The target is ENY2, a small transcription and mRNA export factor, here from ray-finned fish (Neopterygii). Its site is largely helical, a hydrophobic surface interspersed with lysines and arginines, and the binder is a nanobody that meets it with all three CDR loops.

Target sequence: MSKDSQMRAAINQKLIEMGERERLKELLRAKLVECGWKDQLKAHCKDVIREKGLEHVTVEDLVTEVTPKGRALVPDSVKKELLQRIRAFLAQHVTL

Starting nanobody: QVQLQESGGGLVQAGGSLRLSCAASGRTFGILIMGWFRKAPGKEREFVAAIIANGDNAYYADSVKGRFAFSRDNAKNTVYLQMNSLKPEDTAVYYCVALVLLDVLSLDLRLKIYWGQGTQVTVSS

Here is the predicted structure of the unmutated complex.
């Protein structure tokens, strides 16, 4: 196993072992609620249904159209906050 | 996606000093760690120094502790390695590295290491 592969695995395992991965998921959820992400995504879903017609839209159509939009609707400030949280975690719990 | 450009290498006599620079460009948003590795002929590449999470918590290899100082200029997106009390065994190509989180939303921590081209440091007796 390469040195960088071992480092990546160790960081991931540390995040899981200390529950930080779950805390990051909760932070993301809370921030998405705060910024109205769900309502914006619902509006996009309605647009997809309107475009294809209710009788012809499938779950696969919605997933295909909605997933990229859902990721695009996450504000950069939320991504930055998650990243800063990860950096702080590494500084406290990982030595090189 | 991330580009690293080293500079500041050169020839110096034992006991002398050099300051290496590494400028990061491209999609630097995801950088978690910046650091330096070095490669001398006939030896394996070795860790020199790194900064994790912020510019104030630097880590050093035992062979350089007390002699090398890592610092950061956030305005220029640049890190520095101040190398003092240089010894002939410090002769190597020094590589800047960045550990980058590719997708913060996945939380599976897809990480990639980017390497610069290297800068030669030669310390003569």
């Amino acid at each position: 196993m390469s040195k960088d592969s071992q480092m990546r695995a160790a960081i991931n395992q540390k995040l899981i072992e200390m529950g930080e991965r779950e805390r990051l998921k909760e932070l993301l959820r809370a921030k998405l609620v705060e910024c109205g992400w769900k309502d914006q995504l619902k509006a996009h879903c309605k647009d997809v249904i309107r475009e294809k017609g209710l009788e012809h839209v499938t779950v696969e159509d919605l997933v295909t159209e909605v997933t990229p939009k859902g990721r695009a609707l996450v504000p950069d400030s939320v991504k930055k906050e998650l990243l800063q949280r990860i950096r702080a975690f590494l500084a406290q719990h990982v030595t090189l | 996606q991330v580009q690293l450009q080293e500079s500041g290498g050169g020839l110096v006599q034992a006991g002398g000093s050099l300051r290496l620079s590494c400028a990061a460009s491209g999609r630097t948003f995801g950088i978690l760690i910046m650091g330096w590795f070095r490669k001398a002929p006939g030896k394996e590449r070795e860790f020199v120094a790194a900064i994790i999470a912020n510019g104030d918590n630097a880590y050093y290899a035992d062979s350089v502790k007390g002699r090398f100082a890592f610092s950061r200029d956030n305005a220029k997106n640049t890190v520095y390695l101040q190398m003092n009390s240089l010894k002939p065994e410090d002769t190597a190509v020094y590589y800047c590295v960045a550990l980058v989180l590719l997708d913060v939303l996945s939380l599976d921590l897809r990480l990639k290491i980017y390497w610069g081209q290297g800068t030669q440091v030669t310390v003569s007796s």

Every structure and binding effect described here is predicted by computation, not measured. Numbering runs sequentially along each chain and follows no antibody scheme. Each candidate mutates the best nanobody so far, called the reference, and its mutations are kept only if it ranks higher.

The first candidate is Val104Ile + Ile113Lys, in CDR3. Val104 rests against target Lys79 and Leu82, and Ile113 against target Asp4. The pair ranks lower than the starting design. No reliable binding pose emerges, so neither mutation can be singled out.

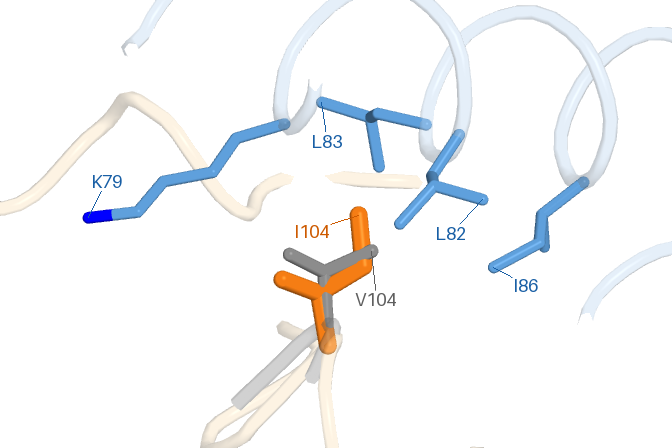
Val104Ile near target Lys79 and Leu82, with the old side chain in gray, the new one in orange and target residues in blue. Here and below, any dashes link polar atoms that lie close in one sampled model; only those that persist from model to model count as bonds in the text.

Phe29Leu changes a CDR1 residue that lies against target Lys79, Lys80 and Leu83 and hydrogen-bonds through its backbone to target Arg87. It ranks higher and becomes the reference. Leucine keeps the backbone bond, while framework Phe37 gains contact with target Lys3. Removing the ring may let the nanobody settle more comfortably.

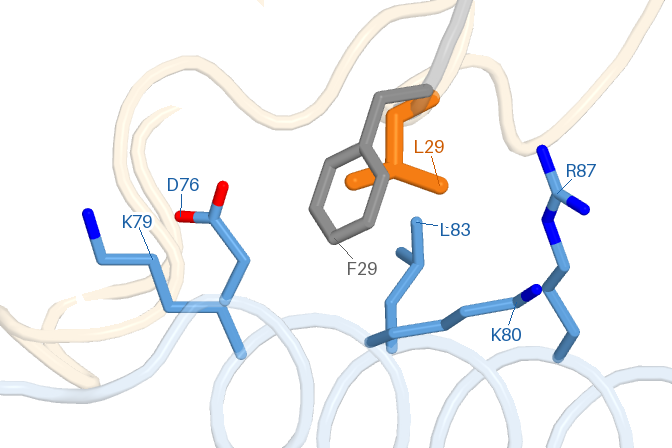
Phe29Leu beside target Lys79, Lys80, Leu83 and Arg87.

Asp108Asn neutralizes a CDR3 residue with no consistent partner on the target. The ranking hardly moves. Asparagine only grazes target Asn12 and Arg21, suggesting that the charge matters little here.

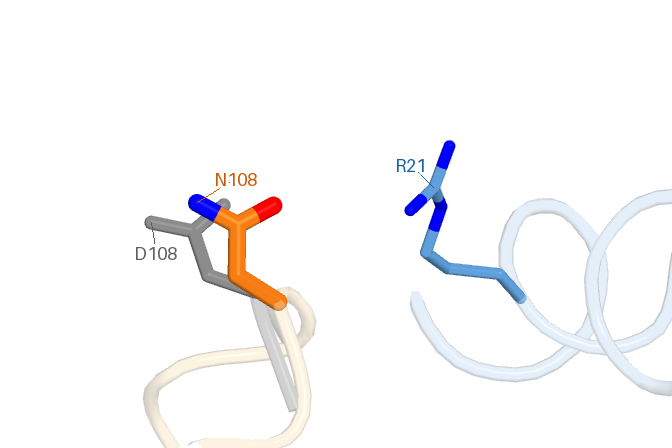
Asp108Asn near target Arg21.

In CDR2, Ala53Val enlarges a side chain touching target Arg87. The candidate ranks about level with the reference. Valine meets the same arginine, and its extra carbons apparently add little.

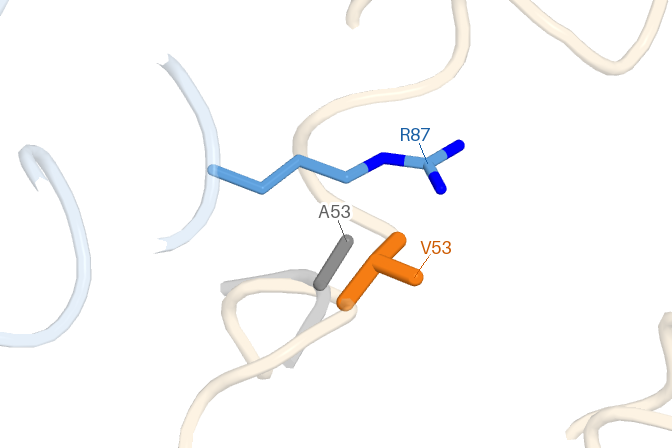
Ala53Val beside target Arg87.

Leu111Phe puts a ring where CDR3 contacts target Arg8 and Ile11. It ranks lower, and the complex cannot be modelled with confidence. The space against this helix may be too tight for phenylalanine.

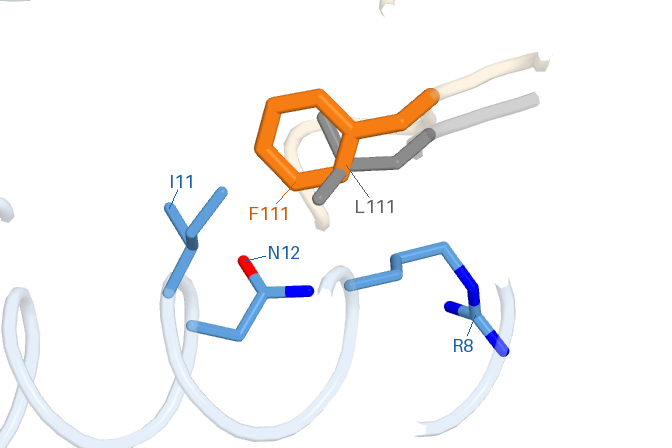
Leu111Phe with target Arg8, Ile11 and Asn12.

Leu105Phe + Asp108Ala alters a CDR3 leucine nestled among target Leu28, Arg71 and Val74, along with the unengaged aspartate. This pair ranks lower and yields no dependable pose. Crowding by the ring is plausible, although alanine could also disturb the loop.

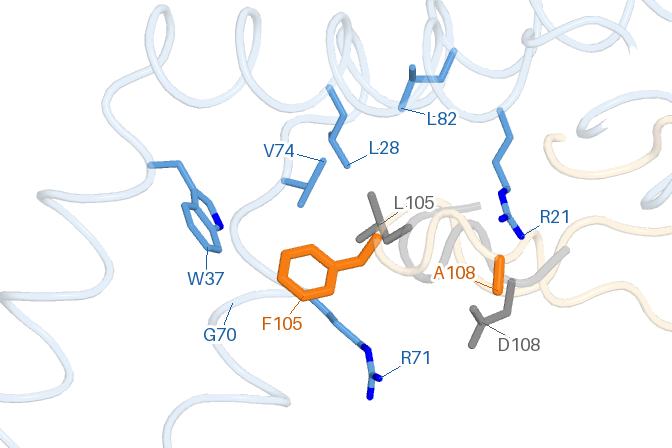
Leu105Phe + Asp108Ala with target Arg21, Leu28, Arg71 and Val74.

Leu107Ile reshapes a CDR3 residue that touches target Lys25 and makes a backbone hydrogen bond to target Arg21. The rank is essentially unchanged. The bond survives, while the Lys25 contact and that of binder Ala53 with target Arg87 disappear, so both seem dispensable.

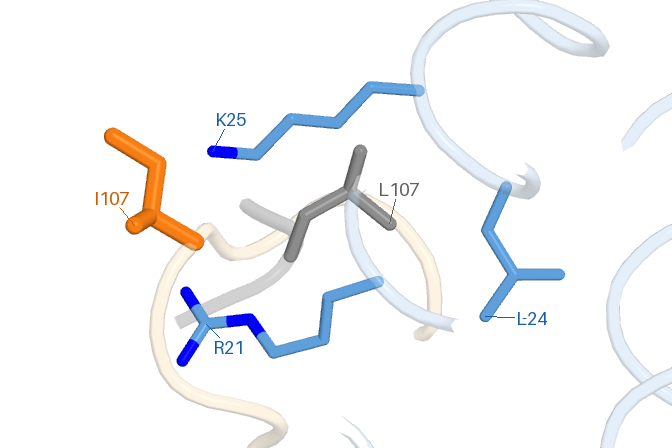
Leu107Ile near target Arg21, Leu24 and Lys25.

Leu109Tyr + Leu111Ile changes two CDR3 leucines, the first against target Leu15 and Arg21, the second against target Arg8 and Ile11. The candidate ranks far higher, and both mutations enter the reference. Tyr109 lies against target Arg21 and Leu24, and Ile111 keeps its predecessor's partners. Binder Leu32 and Leu99 now reach target Ile11 and Met7, respectively, and binder Asn54 hydrogen-bonds to target Arg87, although binder Ala53 and Leu105 lose their arginine contacts. Such scattered changes suggest that the whole interface adjusts its fit.

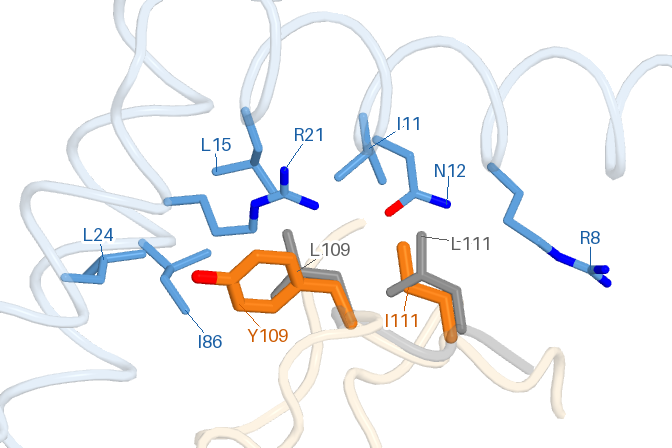
Leu109Tyr + Leu111Ile with target Arg8, Ile11, Leu15, Arg21 and Leu24.

In Ala50Thr + Leu105Val, the CDR2 alanine only skims target Met7 and Leu96, whereas the leucine contacts target Leu28, Val74 and Lys79. The result ranks far lower, with no trustworthy pose. Valine may be too short for that hydrophobic patch, though threonine could share the blame.

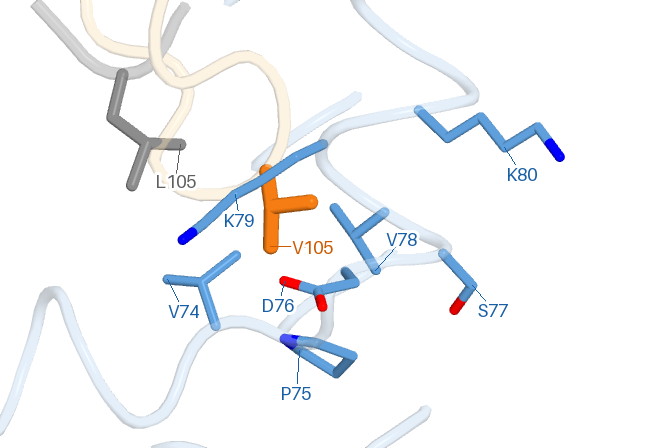
Leu105Val, laid onto the earlier design's pose, near target Val74 and Lys79.

Tyr59Arg + Tyr109Ser removes two rings, one in CDR2 against target Thr95 and Leu96, the other against target Arg21 and Leu24. It ranks far lower. Arg59 still touches target Leu96 and hydrogen-bonds to its backbone, but sits near the positive charge of target Lys3. Ser109 merely brushes target Asn12. Repulsion and lost packing probably both contribute.

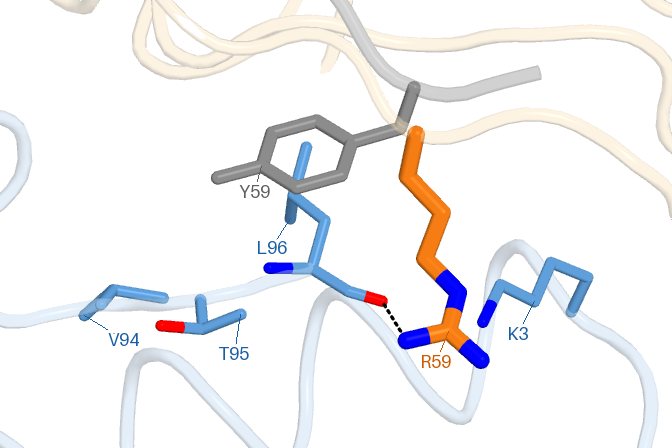
Tyr59Arg with target Lys3, Thr95 and Leu96.

Ile33Glu + Leu105Val pairs the same shortening of Leu105 with a change in CDR1, where Ile33 contacts target Met7, Ile11 and Leu96. This candidate ranks far lower and cannot be placed reliably. A carboxylate should be costly among those nonpolar residues, but its effect is not separated from that of valine.

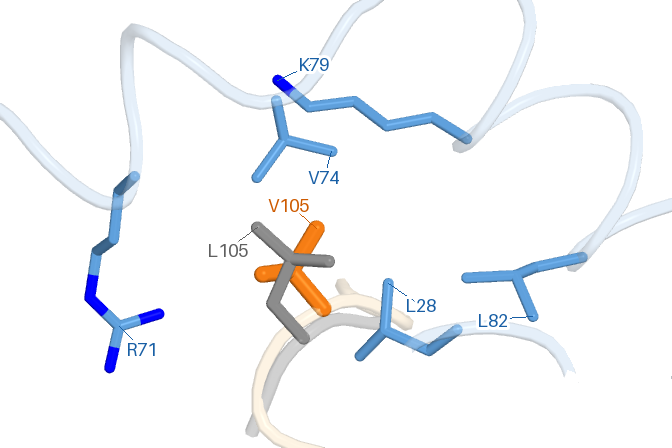
Leu105Val among target Leu28, Arg71, Val74 and Lys79.

Leu29Ile modifies a residue now touching target Lys80, Leu83 and Arg87. It ranks about the same as the reference. Isoleucine meets target Leu83 and Gln84 and retains the backbone bond to Arg87, which may matter more than the exact packing.

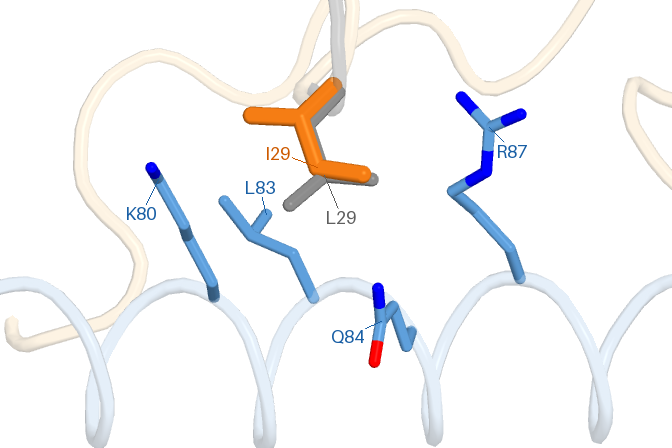
Leu29Ile beside target Lys80, Leu83, Gln84 and Arg87.

Ile111Leu restores the original residue against target Arg8 and Ile11. The reversion ranks lower, so isoleucine has value of its own alongside Tyr109. Leucine keeps both partners and even adds a backbone hydrogen bond to Arg8, leaving the loss unexplained by contacts.

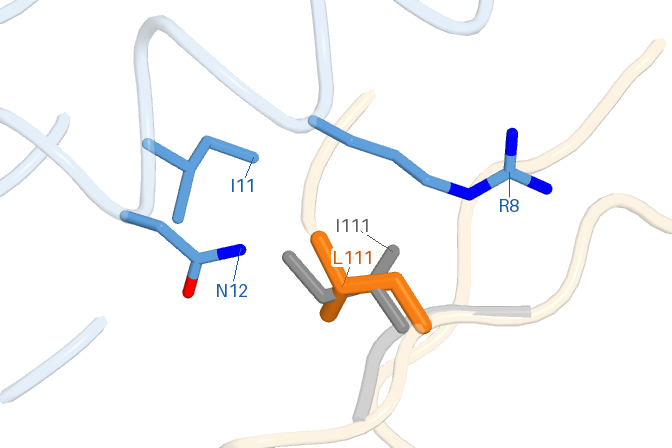
Ile111Leu with target Arg8, Ile11 and Asn12.

Ile31Leu changes a CDR1 residue whose backbone bonds to target Arg87. It ranks lower. That bond persists, but binder Leu32 loses target Ile11 and binder Asn54 loses its hydrogen bond to Arg87, while binder Ala53, Tyr59 and Leu105 gain contacts. Ile31 may act indirectly, by shaping the loop.

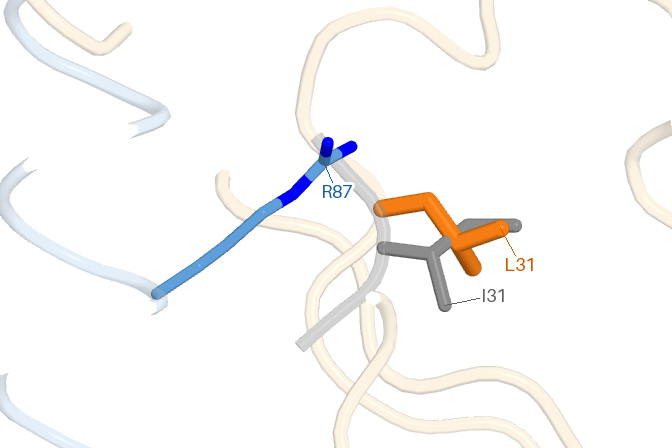
Ile31Leu near target Arg87.

Ser106Asp + Ile113Thr alters two CDR3 residues: the serine grazes target Arg71, and the isoleucine lies against target Asp4 and Arg8. Ranking higher, this candidate becomes the reference. Thr113 hydrogen-bonds to both Asp4 and Arg8, whereas Asp106 remains marginal. Binder Leu105 regains target Arg71, and binder Trp115 leaves target Asp4. A hydroxyl plausibly suits this charged patch better than a hydrocarbon, although neither mutation is tested alone.

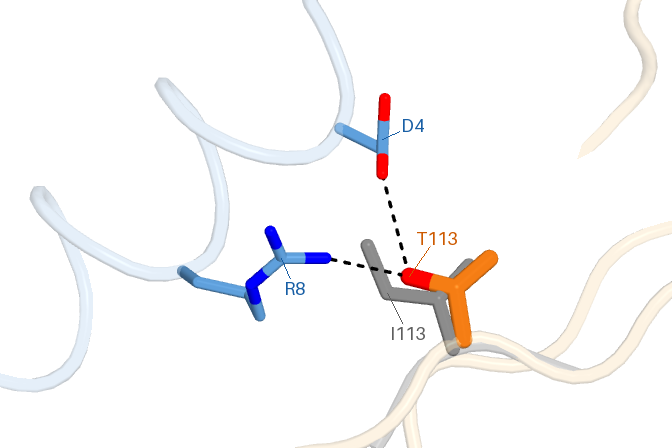
Ile113Thr with target Asp4 and Arg8.

Thr28Asn + Ile31Tyr replaces two CDR1 residues that both make backbone bonds to target Arg87. The pair ranks far lower, and no convincing complex results. Either change might distort the backbone that holds the arginine.

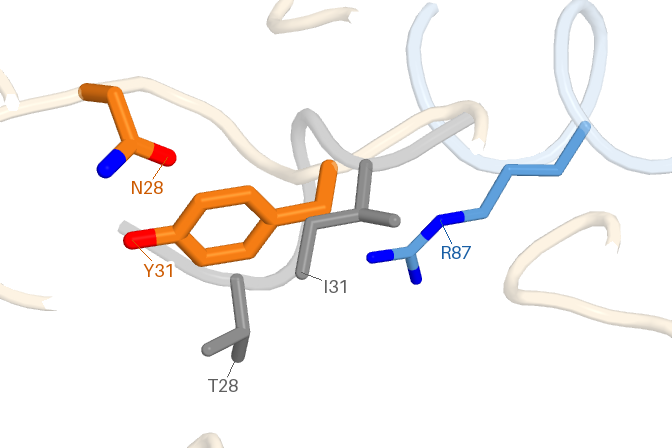
Thr28Asn + Ile31Tyr near target Arg87.

In CDR2, Ile52Val + Ala53Val trims a residue touching target Leu90, Ala91, Val94 and Leu96 and enlarges one just reaching target Arg87. The ranking stays about level. Val52 retains Leu90 and Leu96, perhaps the contacts that matter most. Hydrogen bonds from binder Asn54 and Leu107 disappear without evident cost.

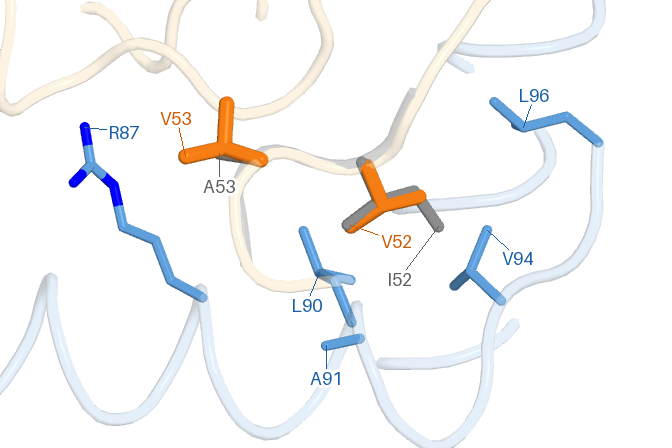
Ile52Val + Ala53Val with target Arg87, Leu90 and Leu96.

Leu29Gly + Ile52Val combines that trimming with removal of a side chain resting on target Lys80 and Leu83. There is no appreciable change in rank. Val52 again meets target Leu90 and Leu96, and Gly29 keeps its backbone bond to target Arg87, though binder Thr28 loses its own. The earlier gain at position 29 may therefore owe more to losing phenylalanine than to acquiring leucine.

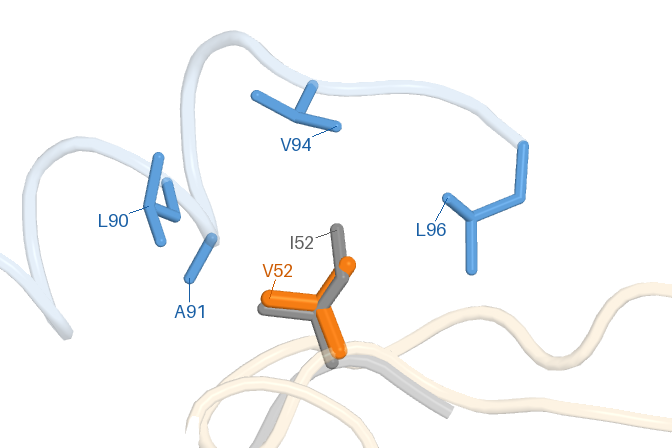
Ile52Val beside target Leu90, Ala91, Val94 and Leu96.

Leu101Glu + Tyr109Trp changes CDR3 where the leucine touches target Leu83 and the tyrosine touches target Arg21 and Leu24. It ranks far lower. Both new residues keep those partners, and tryptophan also reaches target Ile86. Placing a charge against Leu83 is a likely penalty, though the larger ring may also fit poorly.

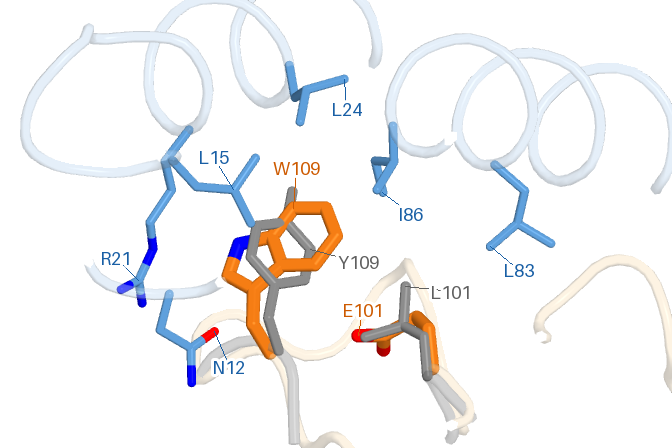
Leu101Glu + Tyr109Trp with target Arg21, Leu24, Leu83 and Ile86.

The best design overall carries Phe29Leu + Ser106Asp + Leu109Tyr + Leu111Ile + Ile113Thr. It ranks far higher than the start, and its interface is predicted with moderate confidence.

Final nanobody: QVQLQESGGGLVQAGGSLRLSCAASGRTLGILIMGWFRKAPGKEREFVAAIIANGDNAYYADSVKGRFAFSRDNAKNTVYLQMNSLKPEDTAVYYCVALVLLDVLDLDYRIKTYWGQGTQVTVSS

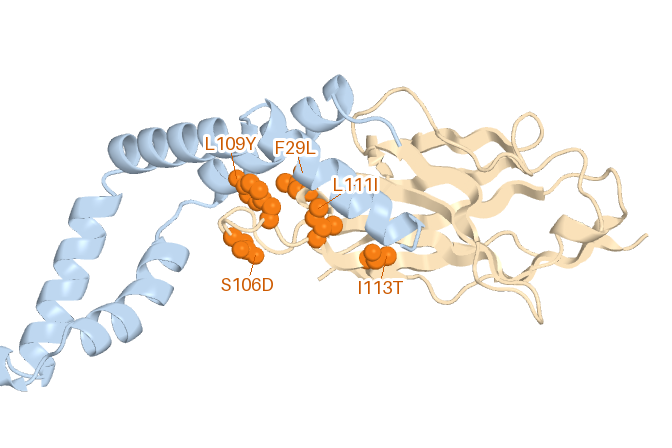
The final complex, with the target in pale blue, the binder in pale orange and side chains that differ from the start as orange spheres.

The predictions favor a binder that covers ENY2's hydrophobic patches with nonpolar side chains, as Ile33, Ile52, Leu101, Val104 and Leu105 do. In CDR3 they favor tyrosine at 109 against target Arg21 and Leu24, together with isoleucine at 111 against target Arg8 and Ile11. Charged target residues receive polar partners: binder Thr113, introduced with Asp106, bonds to target Asp4 and Arg8, and binder Asp103 forms a salt bridge with target Arg71. The CDR1 backbone holds target Arg87, with isoleucine preferred at binder position 31.

Binder positions 52, 53, 107 and 108 tolerate conservative changes, and 29 accepts aliphatic residues or glycine. The predictions disfavor phenylalanine at 29 and 111. On the less direct evidence of paired mutations, they also disfavor acidic residues at 33 and 101, arginine at 59, serine or tryptophan at 109, and either shortening or enlarging Leu105.